User: I have a minibinder designed against a NIPSNAP domain-containing protein from Aneurinibacillus. How does it sit on the target?

Target: MIFELRKYTAMPGKMPDLLKRFENHTLRLFKKHDMSIVGFWCAEIDDNSADEIFYLLTFKDRNHLETSWNQFFTDEEWIKVKKESEKNGPLVAGVKSTILRTPAFFREGHEERRRE

Starting binder: SQLLEELINVNLTHEDLEKLAQLSPAEQREIAQKFWEESDVKTIKKTNKKFTELVKKYPSSRYRAVLERFFGP

This is the structural model for those sequences.
Amino acid sequence: MIFELRKYTAMPGKMPDLLKRFENHTLRLFKKHDMSIVGFWCAEIDDNSADEIFYLLTFKDRNHLETSWNQFFTDEEWIKVKKESEKNGPLVAGVKSTILRTPAFFREGHEERRRE
Amino acid sequence: SQLLEELINVNLTHEDLEKLAQLSPAEQREIAQKFWEESDVKTIKKTNKKFTELVKKYPSSRYRAVLERFFGP
């Protein structure tokens, strides 16, 4: 099991529209393509908190991650949503993706599938 | 631009992807916006399939970043 932490920076003034797209479309489309969301947050602590979103996805492995994202990118439903929501310009200024694994000490006993 | 024409005509090659990857993020966003404005859903889907095929064949964090900038949520 692996995770993908995604950090989004919204374009200036676009955070409400970006959050609305996640709420009304994107999170459901993740479920449609076997992309399990573990958590979804706005940054709370600094002056940039209004413009930063974090969310955590989980996948079985790298192949599952790649297959699901490729299906998501080519989904006509997603393409229609992105085209309409960005008709007046992009909503996202940047995305950072970090792929993560749980270290053995935190995964009590289940690591008998063995470490890579 | 020639890159924009290759995207609209579903004629993206590895060389085109490398050229896109050499542009700044702002330049990539500008081309992506024009491509999305000038293309219908079917064309966008076909070009996205070309993109994903190229990124799979030529794995690179730079190419993945372009793919995400063009087609990601």

Reply: The structures and binding effects here are all computed, not measured. The binder's fourth helix lies along a helical face of the target, with V41, I44, K45, N48, K49 and T52 meeting target residues from N70 to K80. Binder W36 rests against target I79, K82 and K83, while R29 hydrogen-bonds to the backbone of target A93.

In the binder's fifth helix, L67 and F71 touch target F73, and E68 forms a salt bridge with target R6. The binder's terminal P73 nestles among target T26, F30, W69, F72 and W78.

User: Is it true that K42V+K45R in the binder would leave binding unaffected?

Reply: No, binding is predicted to drop. Position 42 has no lasting target contact as lysine or valine. K45R keeps contact with target I79 but trades a salt bridge with E76 for a hydrogen bond to the backbone of T74. Elsewhere, binder R64 gains a salt bridge with target E66. Neither mutation can be singled out from this mutant, and the starting design remains the running best.

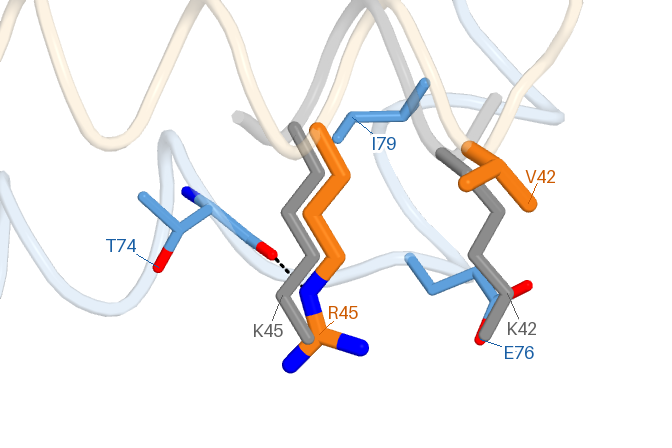
K42V+K45R is shown with target T74, E76 and I79, with old side chains gray, new ones orange and target residues blue. Each close-up shows one of several predicted models, with close polar atoms joined by dashes; only those that persist from model to model count as bonds in the text.

User: In short, what is the expected effect of K45N+K49M?

Reply: It is expected to diminish binding. The short, neutral N45 still touches target I79 but loses the packing and salt bridge with E76. M49 rests on target T74, as the lysine does. Removing both positive charges near an acidic residue may be unfavorable, though their effects are not separated. The pair is dropped.

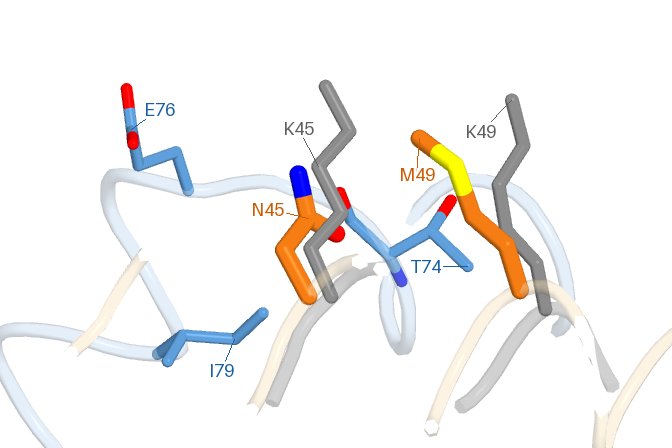
K45N+K49M is shown with target T74, E76 and I79.

User: Would T52G+E68Y hurt how the binder sticks?

Reply: No, the prediction shows no real effect. Glycine gives up the contact with target N70, while Y68 exchanges the salt bridge with target R6 for packing against W69 and F73. Binder R29 and F70 gain contacts, but binder R64 comes near the like-charged target R62. Gains and losses may cancel, and the starting design stays.

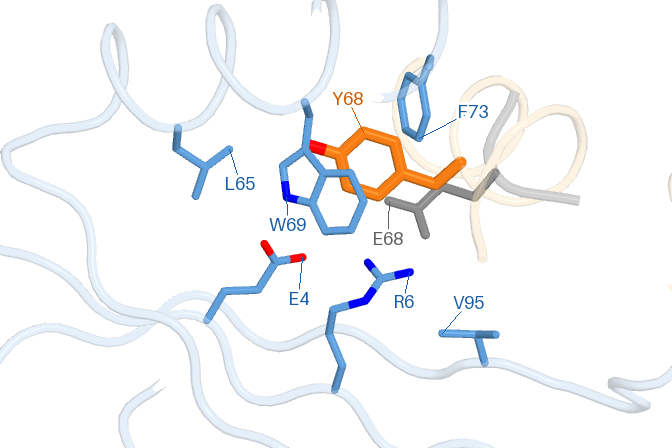
E68Y is shown with target residues including R6, W69 and F73.

User: True or false: T52I would cost the binder some binding.

Reply: False; it is predicted to gain binding. Both threonine and isoleucine lie against target N70, so no new partner accounts for the gain. Isoleucine keeps the branched shape but is larger, less polar and more comfortable in a helix, which plausibly suits this spot near target F73. T52I is carried forward in the running best.

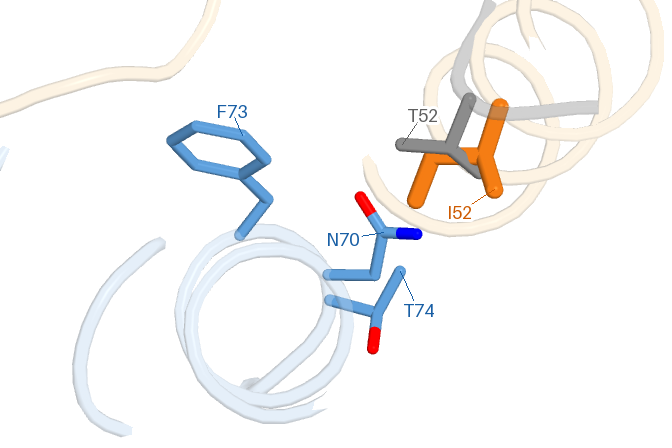
T52I is shown with target N70, F73 and T74.

User: Would R29Y+L67I leave binding unaffected?

Reply: Yes, predicted binding is essentially unchanged. In the third helix, Y29 replaces the hydrogen bond to target A93 with packing against A93 and G94, perhaps an even trade. I67 preserves the hydrophobic contact with target F73. Neither mutation is kept.

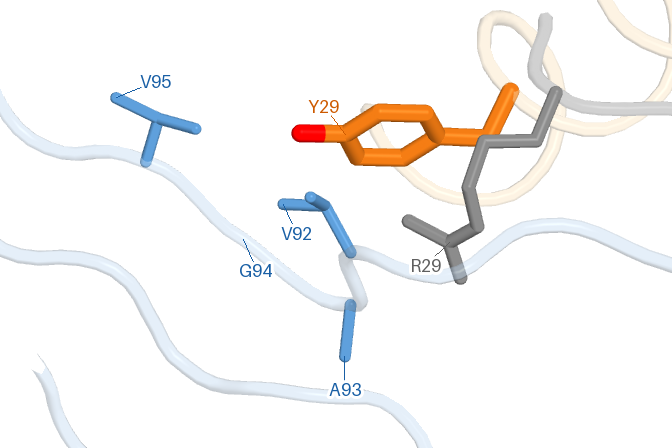
R29Y is shown with target V92, A93, G94 and V95.

User: What effect should I expect from S39E+L67I?

Reply: It is expected to weaken binding. Loop residue 39 keeps its backbone hydrogen bond to target K83, and I67 still meets target F73, but binder N48 loses its packing against target F73 and T74. Since L67I also appears in the previous, neutral mutant, suspicion falls on S39E, although neither is tried alone. The running best stands.

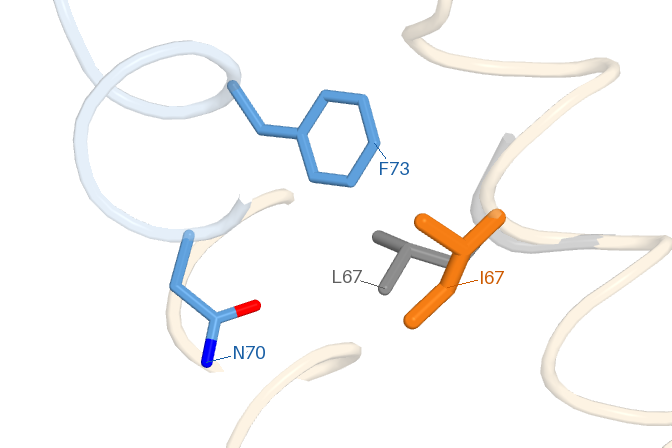
L67I is shown with target N70 and F73.

User: Would I44Y+K49T hurt binding?

Reply: Yes, it is predicted to hurt badly. Position 44 still meets target I79, and position 49 only grazes target T74 before and after, so the contacts do not explain the large drop. A bulky, polar-tipped ring may fit poorly where isoleucine sits, and threonine may weaken the fourth helix. Both mutations are discarded.

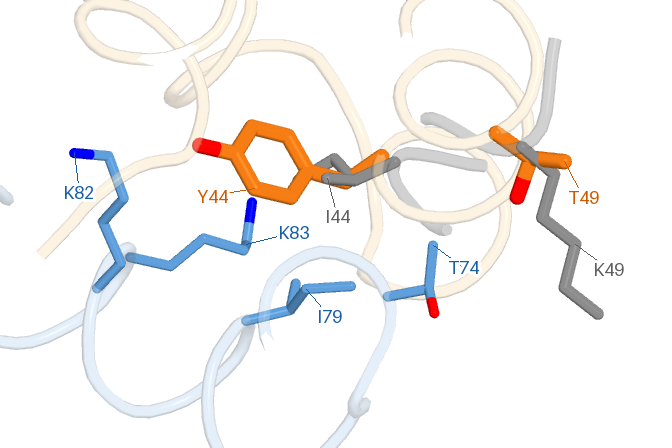
I44Y+K49T is shown with target T74, I79, K82 and K83.

User: True or false: W36V+P73L would cost some binding.

Reply: True, the prediction is a loss. The small V36 keeps hold of target K83 but no longer reaches I79 or K82. Binder L73 touches target Y8, F72 and W78, giving up T26, F30, W69 and the backbone hydrogen bond to Y8. Binder N48 also loses packing, and F71 loses its hydrogen bond to target W78. Thinner contact at either mutated site could be responsible, and the pair is not kept.

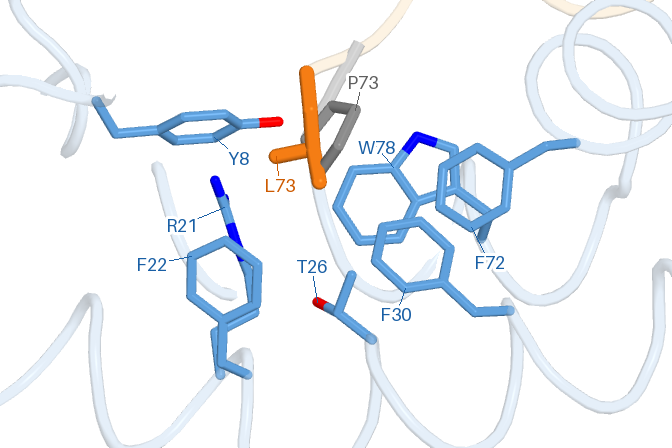
P73L is shown with target residues including Y8, T26, F30, F72 and W78.

User: Is it true that R69V+F71Y would leave binding as it is?

Reply: Yes, modelled binding is essentially unaffected. In the fifth helix, position 69 only brushes target K82 either way. Y71 retains the ring contact with target F73 and the backbone hydrogen bond to W78, so its hydroxyl seems tolerated. Binder N48 loses its packing against target T74. The running best does not change.

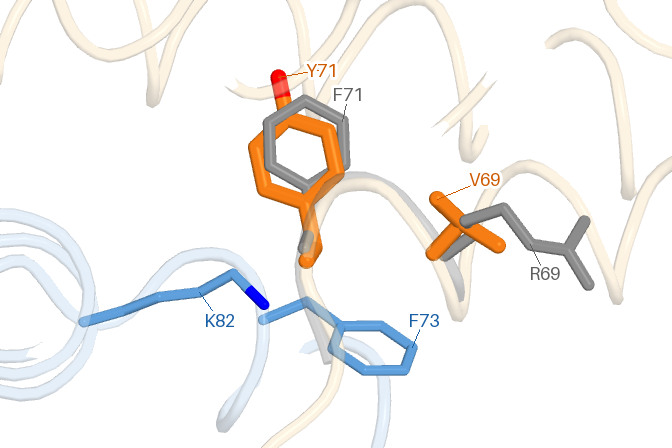
R69V+F71Y is shown with target F73 and K82.

User: Briefly, what is the expected effect of R29L+R64Q?

Reply: It is expected to have little or none. L29 loses the hydrogen bond to target A93 and merely skims P90, V92 and A93. Q64 loses a hydrogen bond that the arginine makes to target N70 in the running best. Those bonds may add little, perhaps because water can replace them. Neither mutation is adopted.

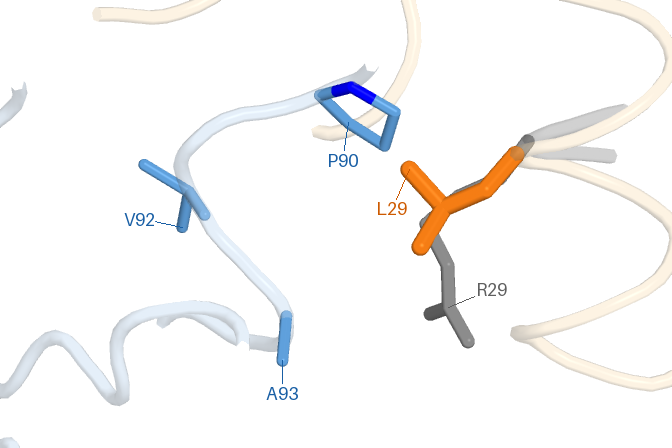
R29L is shown with target P90, V92 and A93.

User: Would W36Y+N48A hurt the binder's grip?

Reply: No, it is actually predicted to help. Y36 lets go of target I79 but keeps the packing against K82 and K83 and the backbone hydrogen bond to K83. A48 loses the hydrogen bond to the backbone of target F73 and only lightly touches F73 and T74. Meanwhile, the backbone of binder R69 gains a hydrogen bond to target K82.

Alanine favors helices, and smaller side chains may let the binder settle better, but the credit belongs to the pair. Both join T52I in the running best.

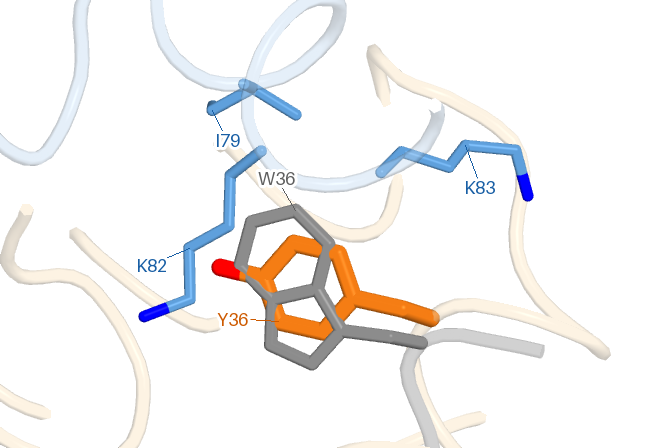
W36Y is shown with target I79, K82 and K83.

User: True or false: adding only K45R would cost binding.

Reply: False; predicted binding is retained. Arginine keeps the packing against target T74, E76 and I79, and again swaps the E76 salt bridge for a hydrogen bond to the T74 backbone. The bridge thus appears replaceable, and the loss with K42V+K45R may reflect K42V or the different background. The running best keeps K45.

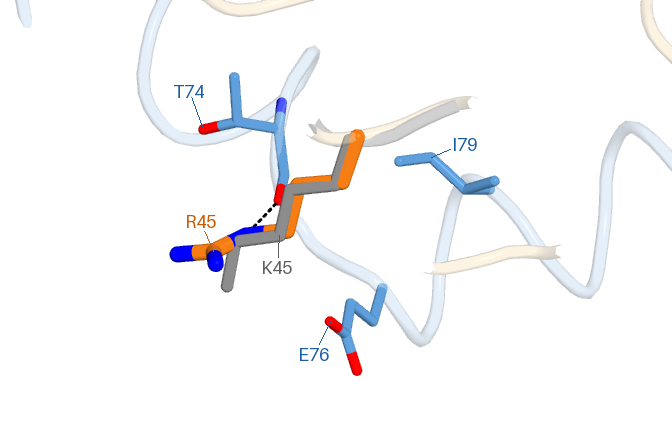
K45R is shown with target T74, E76 and I79.

User: Would I44L leave binding unaffected?

Reply: Yes, it is predicted to bind about equally well. Leucine lies against target I79 just as isoleucine does, suggesting that an aliphatic side chain of this size serves regardless of branching. I44 stays.

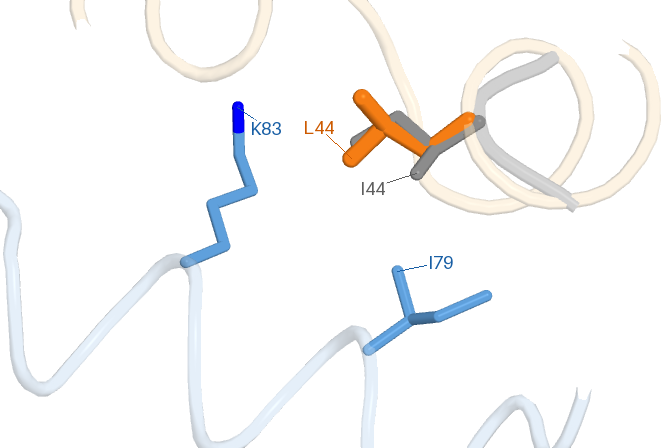
I44L is shown with target I79 and K83.

User: What is I52L expected to do?

Reply: It is expected to make no real difference. In the running best, I52 touches target N70 and F73, whereas leucine keeps only N70. This suggests that hydrophobic bulk matters more here than the particular contact with F73. I52 is retained.

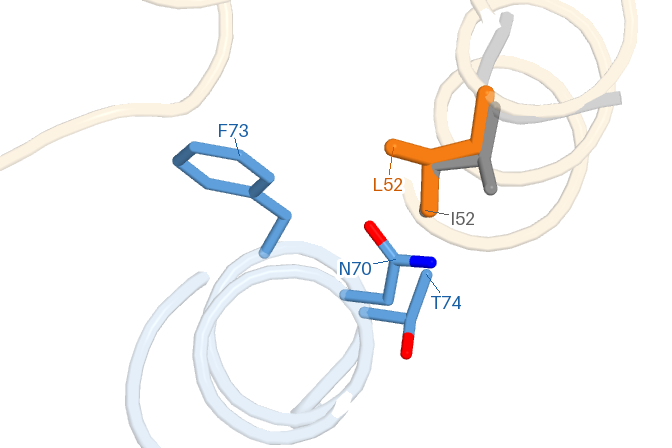
I52L is shown with target N70, F73 and T74.

User: Would K49N hurt binding?

Reply: No, the prediction is about level. The shorter asparagine scarcely reaches target T74, on which the lysine rests. Neither that contact nor this charge alone seems essential, and the running best stays as it is.

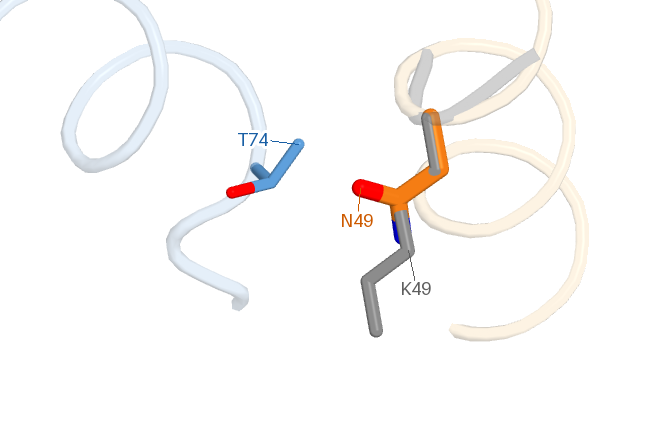
K49N is shown with target T74.

User: True or false: E68D+P73E would sacrifice some binding.

Reply: False; computed binding holds. D68 preserves the salt bridge with target R6. Binder E73 loses target F30, W69 and the backbone hydrogen bond to Y8, but lies against Y8, F22, T26, F72 and W78, hydrogen-bonds to T26 and forms a salt bridge with R21. These polar partners may compensate for placing a charge among aromatic rings. Elsewhere, binder F70 gains a backbone hydrogen bond to target K82, and R29 slips off target M11 and P90. The pair is not carried forward.

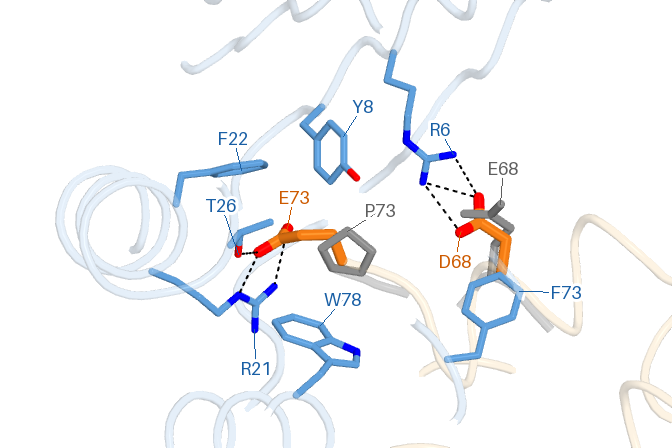
E68D+P73E is shown with target residues including R6, Y8, R21, T26 and W78.

User: Is binding unaffected by L67F+R69I?

Reply: Essentially yes, according to the prediction. F67 takes over leucine's contact with target F73, although binder I52 and F71 lose theirs, so the larger ring may just redistribute the packing. I69 keeps the hydrogen bond to target K82, which uses the binder's backbone. The running best is unchanged.

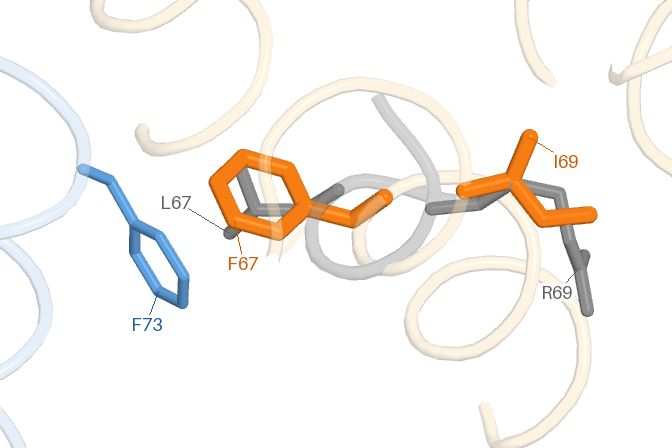
L67F+R69I is shown with target F73.

User: What is the expected effect of V41A+F71L?

Reply: No appreciable effect is expected. A41 keeps target K80 but loses E76 and I79, while L71 maintains the contact with target F73 and the backbone hydrogen bond to W78. Binder K45 loses its salt bridge and its contact with target I79, and R69 loses its bond to target K82. The contacts do not explain why these losses are tolerated. Neither mutation is kept.

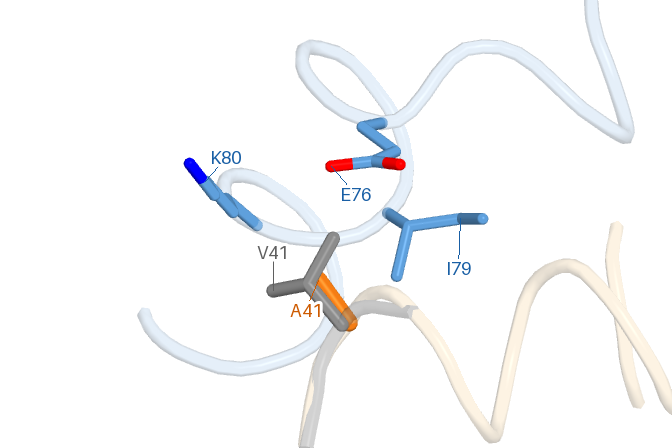
V41A is shown with target E76, I79 and K80.

User: Which design comes out best overall?

Reply: It is the one carrying W36Y+N48A+T52I, which is predicted to bind far better than the start and has a confidently modelled interface.

Final binder: SQLLEELINVNLTHEDLEKLAQLSPAEQREIAQKFYEESDVKTIKKTAKKFIELVKKYPSSRYRAVLERFFGP

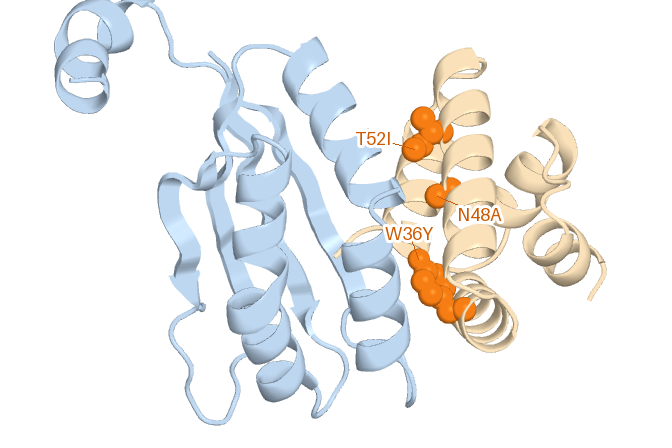
The whole final complex shows the target in pale blue and the binder in pale orange, with the side chains of W36Y+N48A+T52I as orange spheres.

User: What does this target want from a binder?

Reply: The predictions favor hydrophobic side chains of moderate size along the target's helical face: isoleucine or leucine at binder position 52 against target N70, and at 44 against target I79. They favor tyrosine at 36, beside target K82 and K83, together with alanine at 48. Binder positions 67 and 71 cover target F73 and accept aliphatic or aromatic residues.

Binder backbone hydrogen bonds to target W78, K82 and K83 complete that face. At binder position 73, proline fills the aromatic pocket, and glutamate appears tolerated, perhaps because it reaches target R21 and T26. Binder R29, K45, K49, E68 and R69 each accept some substitution without a predicted gain.

The combinations to avoid are I44Y+K49T above all, then W36V+P73L, S39E+L67I, K42V+K45R and K45N+K49M. Since these are pairs, the lessons are tentative, but the predictions lean against a bulky ring at 44, shrinking 36 while loosening the terminal pocket contacts, and stripping several positive charges from the fourth helix.